# Side-chain requirements of a minibinder against 6-carboxy-5,6,7,8-tetrahydropterin synthase

The site on 6-carboxy-5,6,7,8-tetrahydropterin synthase posed a problem of mixed chemistry. Nonpolar side chains on its helices and loops lay among charges, amides and exposed backbone, so a binder had to cover hydrophobic surface while compensating polar groups for the water they lost.

Target sequence: MYTVRKRLEISASHRLSLSYASKCENLHGHNWIVIVWCRSKQLNPDGMVVDFAHVKRMIQEKLDHKNLNEVLSFNPTAENIAKWICDQIPQCFKVMVQESENNIAWYEEDK

Starting minibinder, 84 residues: GKLTKEQKKKVKKLKKEAEKLAKRLIKKAKREGVDVKDPWFIQVMWYVFVEVSQHPDLSSKEVRRMLRKVVNSAKREHGLPPLR

All structures and binding effects were computed, and none was measured. Each trial mutated the binder that was best at that point, called the baseline.

## Trial 1: R76Y

In the binder's third helix, Arg76 hydrogen-bonded to target Asn80 and lay against the like-charged target Lys83. The predicted effect of R76Y was strongly negative, and the binder could not be placed reliably. Any relief of repulsion was presumably outweighed by exchanging a flexible polar side chain for a rigid ring.

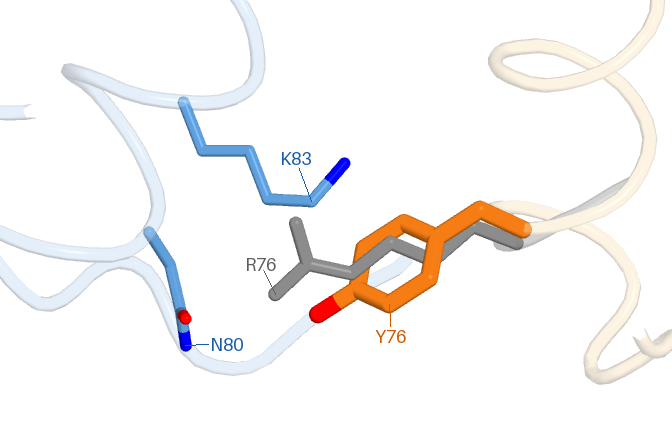
R76Y near target Asn80 and Lys83, with the old side chain gray, the new one orange and target residues blue. The close-ups each come from a single predicted structure, whose polar contacts are dashed; the text goes by what most predictions agree on, which may be fewer bonds.

## Trial 2: E51D and Q54T

Two side chains in the binder's second helix were shortened: Glu51, which touched and hydrogen-bonded to target Gln91, and Gln54, which rested on target Pro45. The modelled interface deteriorated sharply, leaving no dependable binding mode. Aspartate preserved the charge, so lost reach was a plausible cause, although either mutation could have been responsible.

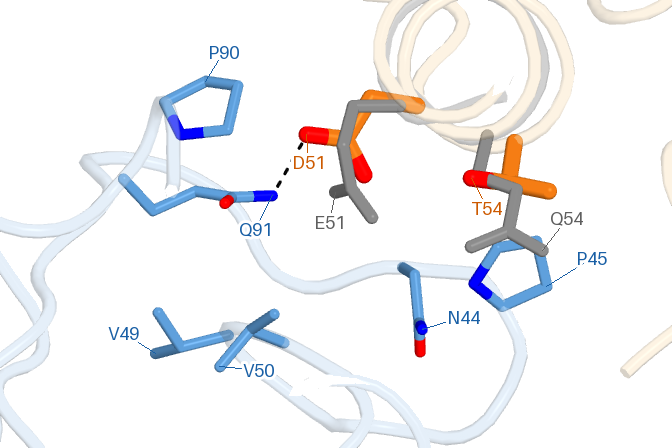
E51D and Q54T with target Pro45, Pro90 and Gln91.

## Trial 3: E51R

E51R reversed the charge of binder Glu51, the partner of target Gln91. This was expected to reduce affinity greatly, and the complex became poorly defined. The site probably preferred a carboxylate, which accepts hydrogen bonds, to a longer, positively charged donor.

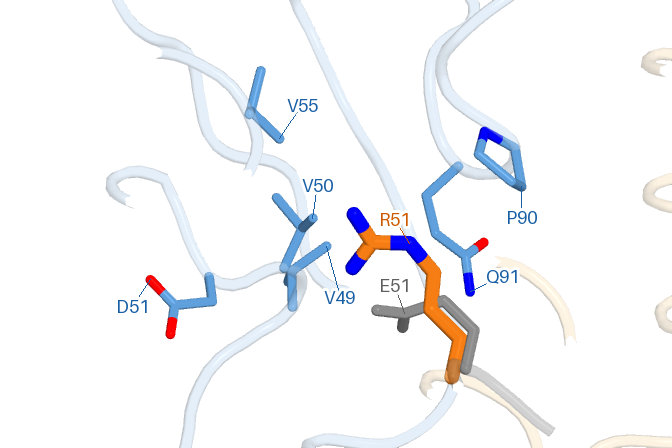
E51R beside target Val49, Asp51 and Gln91.

## Trial 4: Y47F

Y47F removed the hydroxyl from binder Tyr47, a second-helix residue in contact with target His54 and Pro90. The modelled interface improved, and this variant became the baseline.

Phe47 kept both contacts and added target Val50, Val55, Met58 and Ile89. Without a hydroxyl that is costly to bury, the ring apparently settled further into this hydrophobic pocket. Binder Glu51 also reached target Pro90, while hydrogen bonds from binder Gly1 to target Asp46 and from binder Lys69 to the target Pro90 backbone disappeared.

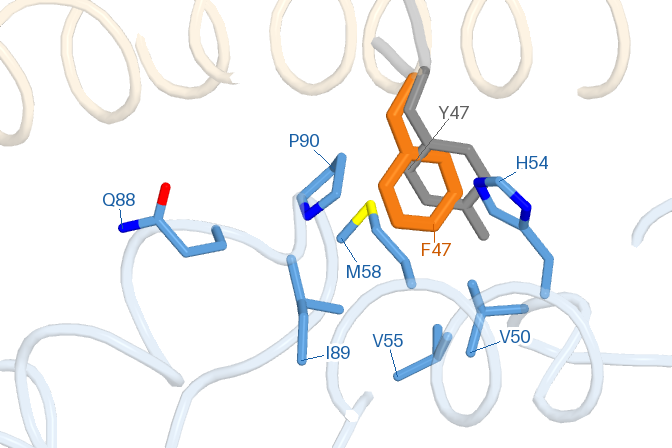
Y47F among target Val50, His54, Val55, Met58, Ile89 and Pro90.

## Trial 5: K2R and H55F

Both mutations lay in binder loops, where Lys2 grazed target Pro45 and His55 leaned on target Leu43 and Asn44. The predicted effect was about neutral, so neither was retained. Arg2 remained peripheral, and Phe55 kept the histidine's partners while adding target Gln42, suggesting that one ring could replace the other. Binder Gln54 gained a hydrogen bond to target Asn44, but binder Gln43 left target Met58.

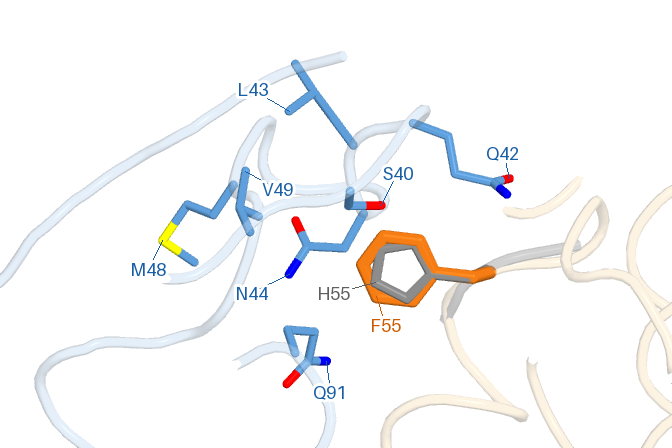
H55F with target Gln42, Leu43 and Asn44.

## Trial 6: V48I

V48I enlarged binder Val48, a second-helix residue that only brushed target Pro90. The predicted effect was negative, and the baseline stood. Ile48 made fuller contact with that proline, but binder Glu51 lost it, and binder Phe47 lost target Ile89. The extra bulk may have displaced these neighbours.

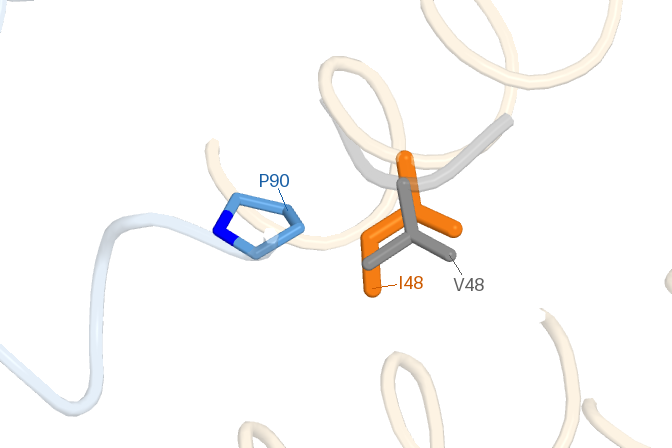
V48I next to target Pro90.

## Trial 7: Q43M and E51M

Methionine replaced two second-helix residues: Gln43, which touched target Met58, and Glu51, which contacted target Pro90 and hydrogen-bonded to target Gln91. The modelled interface deteriorated. Binder Met43 preserved the glutamine's contact, whereas Met51 touched only target Gln91, without a hydrogen bond. That missing bond offered a likely explanation, though the mutations were not separated.

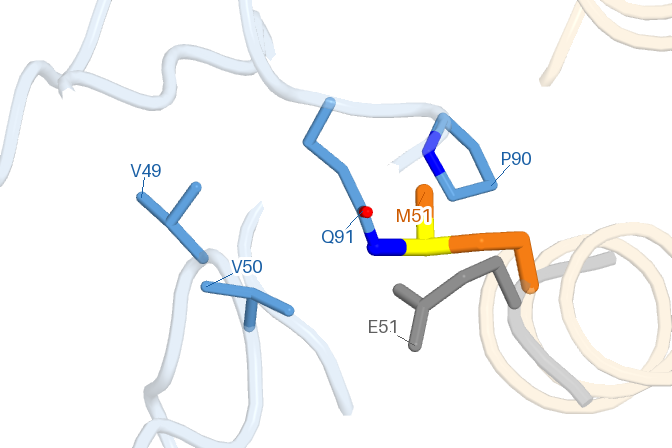
E51M near target Pro90 and Gln91.

## Trial 8: W40Y and H55S

Trp40, in the binder's second helix, spanned target Met58, Lys62, Trp84 and Gln88, hydrogen-bonding to the last. W40Y was combined with H55S, which removed the ring facing target Leu43 and Asn44. The pair was expected to reduce affinity substantially. No credible complex emerged, perhaps because the smaller side chains left two separate patches poorly covered.

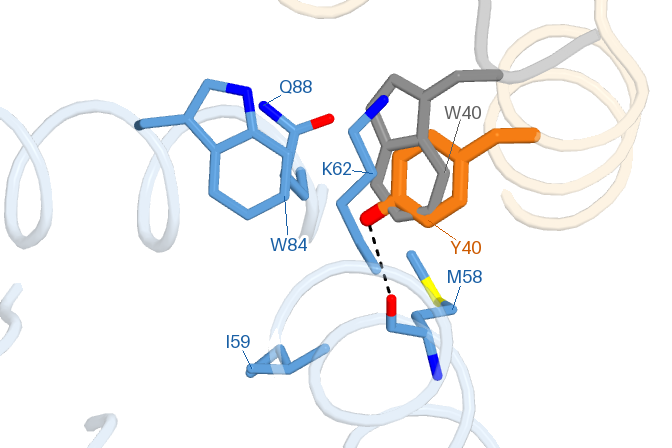
W40Y among target Met58, Lys62, Trp84 and Gln88.

## Trial 9: H55F

Binder His55, lying against target Leu43 and Asn44, became phenylalanine with no accompanying mutation. The modelled interface was essentially as good as before, and the baseline kept histidine. Phe55 again added target Gln42, and binder Gln54 again hydrogen-bonded to target Asn44. The imidazole nitrogens thus appeared dispensable when a flat ring remained.

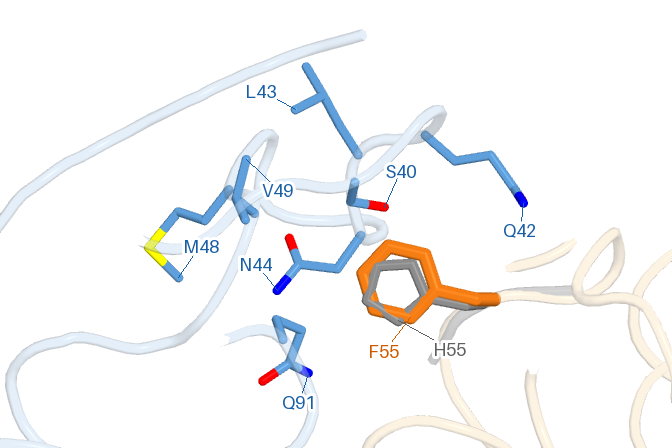
H55F alongside target Gln42, Leu43, Asn44 and Met48.

## Trial 10: W40L and M66L

Leucine replaced binder Trp40, which covered target Met58, Lys62, Trp84 and Gln88, and third-helix Met66, which touched target Pro90. A severely negative predicted effect followed, with no trustworthy placement. Leucine lacks both the indole's breadth and its hydrogen-bond donor, which may have mattered, but branching at position 66 could also have contributed.

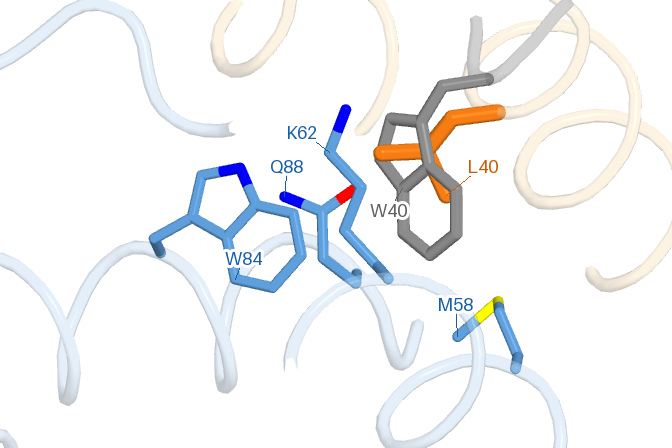
W40L with target Met58, Lys62, Trp84 and Gln88.

## Trial 11: H55T

H55T put a small, branched side chain where binder His55 met target Leu43 and Asn44. The modelled interface deteriorated markedly. Thr55 touched only target Gln42, while binder Leu3 lost target Pro45 and binder Glu51 lost target Pro90. Since phenylalanine had been tolerated, this target loop seemed to need the reach and broad face of a ring.

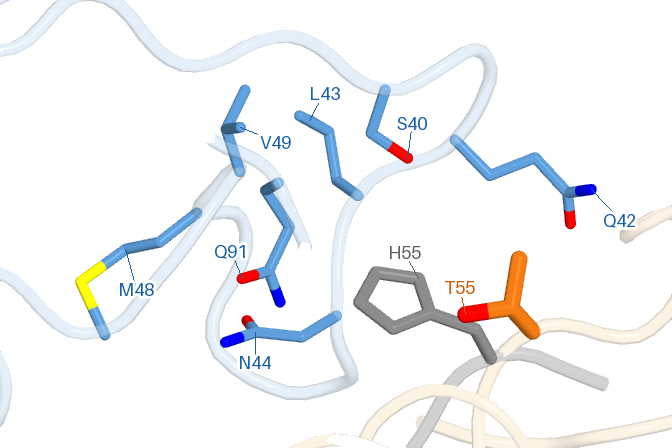
H55T near target Gln42, Leu43 and Asn44.

## Trial 12: E51S and K69I

Lys69, in the binder's third helix, hydrogen-bonded to the backbone of target Cys86, Ile89 and Cys92, touched target Asp87 and formed a salt bridge with target Glu109. K69I accompanied E51S, which shortened the partner of target Pro90 and Gln91. Together they were expected to reduce affinity drastically, and the binder's position became uncertain. Isoleucine cannot satisfy backbone carbonyls as an ammonium group does, a plausible cost that could not be separated from that of losing Glu51.

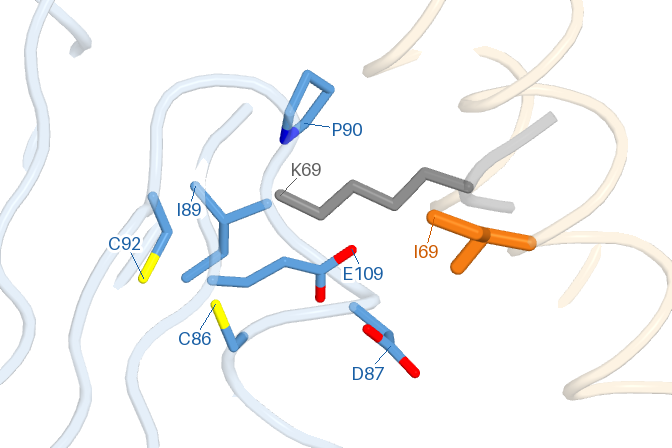
K69I with target Cys86, Ile89, Cys92 and Glu109.

## Trial 13: E51K and H55L

Binder Glu51, beside target Pro90 and Gln91, became lysine, and His55, beside target Leu43 and Asn44, became leucine. The predicted effect was heavily negative. Lys51 kept its neighbours but hydrogen-bonded to the target Val49 backbone instead of Gln91, while Leu55 exchanged target Leu43 for Gln42. The new contacts apparently did not compensate for the missing carboxylate, the missing ring, or both.

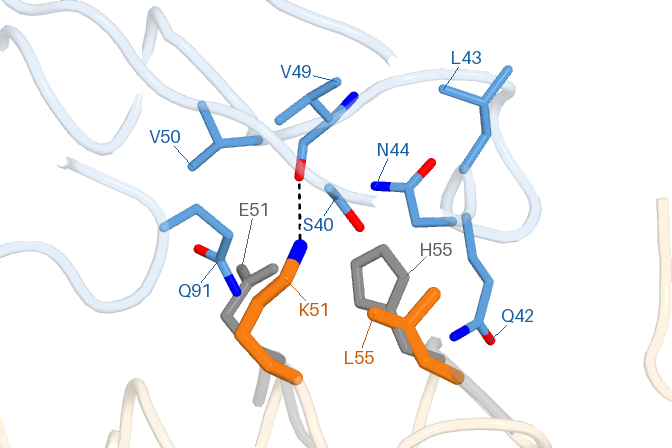
H55L and E51K with target Gln42, Asn44, Val49 and Gln91.

## Trial 14: F47V

F47V shrank binder Phe47 within the pocket formed by target Val50, His54, Val55, Met58, Ile89 and Pro90. The modelled interface deteriorated greatly. Val47 reached only target Met58 and Pro90, although binder Trp40 picked up target Ile59. Hydrophobicity alone seemed insufficient without the volume to fill the pocket.

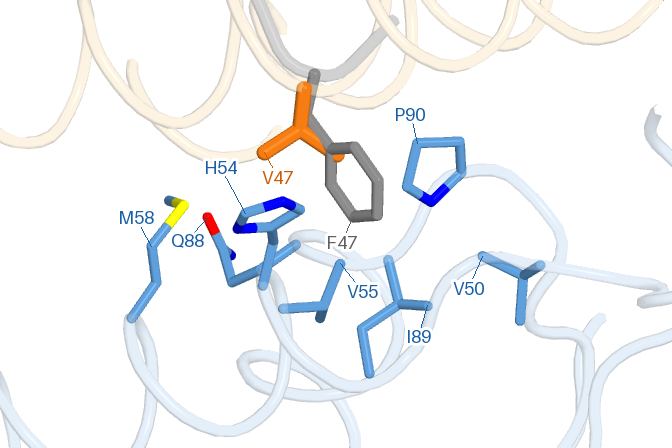
F47V among target His54, Val55, Met58 and Pro90.

## Trial 15: F47H and H55T

Histidine replaced binder Phe47 in the pocket around target Val55 and Met58, and threonine replaced His55 opposite target Leu43 and Asn44. The predicted effect was strongly negative, with no reliable bound structure. H55T had been very damaging alone, so a penalty for burying polar His47 remained plausible but unproven.

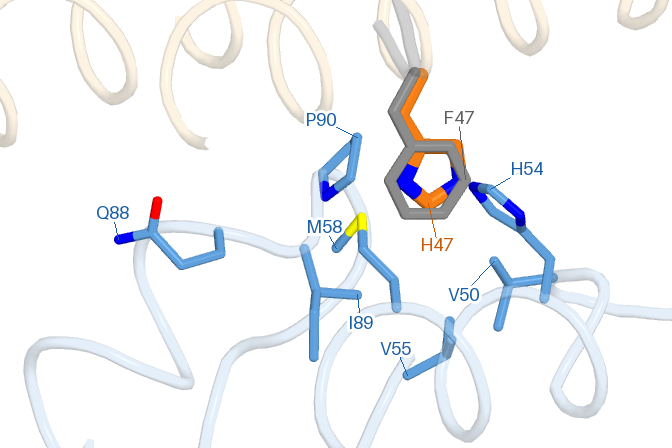
F47H, laid onto the earlier design's pose, with target His54, Val55, Met58 and Pro90.

## Trial 16: V48I and V70F

Two binder valines were enlarged: Val48, which skimmed target Pro90, and third-helix Val70, which scarcely reached target Asp87. The combination was expected to enhance affinity greatly, and both mutations joined Y47F in the baseline.

Phe70 lay against target Gln88, while Ile48 remained marginal to target Pro90. Binder Val44, Phe47 and Glu51 lost contact with target Gln88, Ile89 and Pro90, respectively. Because V48I alone had been unfavourable, the gain probably came from the new ring covering the glutamine, although V70F was never tested alone and the two may have cooperated.

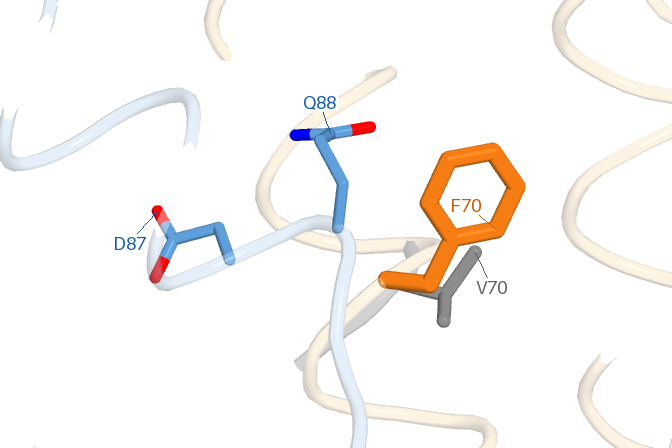
V70F beside target Asp87 and Gln88.

## Trial 17: S73E and E77D

In the third helix, binder Ser73 touched target Asp87 and hydrogen-bonded to target Gln88, while binder Glu77 hydrogen-bonded to target Ser73 and Trp84. With S73E and E77D, the modelled interface deteriorated severely, and no convincing arrangement remained. Glu73 may have been repelled by target Asp87, or Asp77 may have fallen short of its partners.

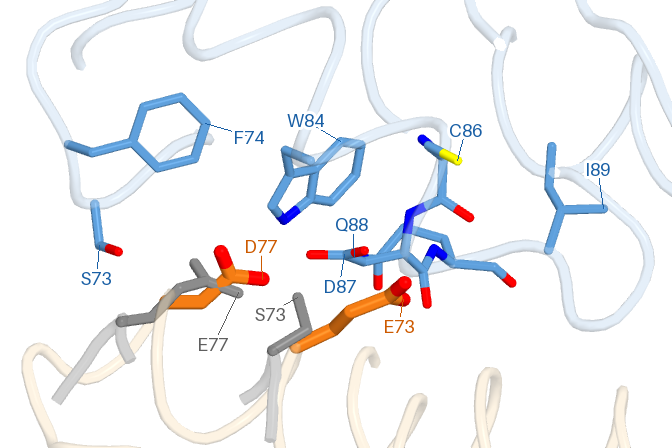
Binder S73E and E77D with target Ser73, Trp84, Asp87 and Gln88.

## Trial 18: E77A

E77A removed the carboxylate of binder Glu77, which hydrogen-bonded to target Ser73 and Trp84. The predicted effect was negative, so glutamate stayed. Ala77 offered only a hydrogen bond from its backbone to target Ser73. Binder Val44 and Ile48 gained contact with target Gln88 and Pro90, respectively, which apparently did not offset the lost side-chain bonds.

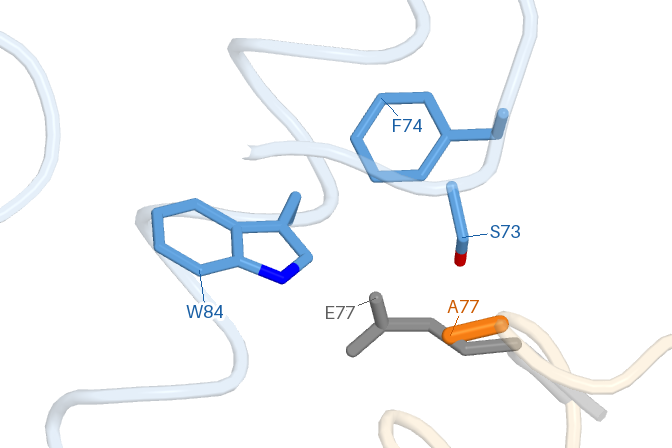
E77A near target Ser73, Phe74 and Trp84.

## The final design and the target's preferences

The best design carried Y47F, V48I and V70F. Its interface was modelled with confidence and was greatly improved over the start.

Final sequence: GKLTKEQKKKVKKLKKEAEKLAKRLIKKAKREGVDVKDPWFIQVMWFIFVEVSQHPDLSSKEVRRMLRKFVNSAKREHGLPPLR

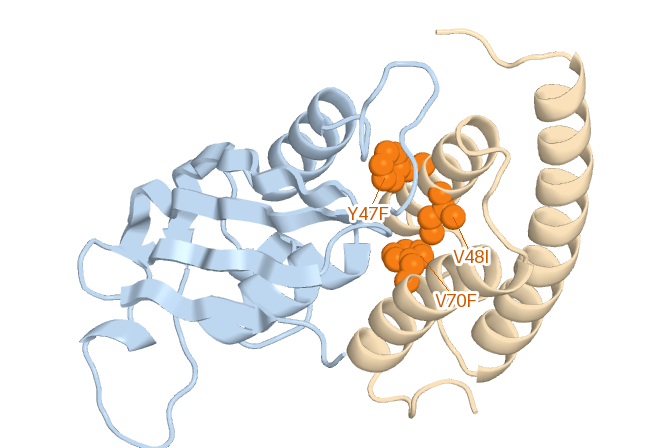
The final complex, with the target pale blue, the binder pale orange and the Y47F, V48I and V70F side chains as orange spheres.

The predictions favoured aromatic side chains at several binder positions. Phe47 suited the pocket of target His54, Val55, Met58 and Pro90, and Phe70, introduced with Ile48, covered target Gln88. Either histidine or phenylalanine served at position 55 against target Leu43 and Asn44. Trp40 bridged target Met58, Lys62, Trp84 and Gln88, though it was changed only in paired mutations.

Around these rings, the predictions favoured long polar side chains on the binder: Glu51 for target Gln91, Glu77 for target Ser73 and Trp84, and Arg76, which in the final model formed a salt bridge with target Asp87. Paired mutations also suggested keeping binder Lys69 for the target backbone and Glu109, and a small, uncharged residue at position 73. The changes to avoid were a hydroxyl or a small side chain at 47, loss of the ring at 55, a positive charge at 51, tyrosine at 76 and truncation at 77.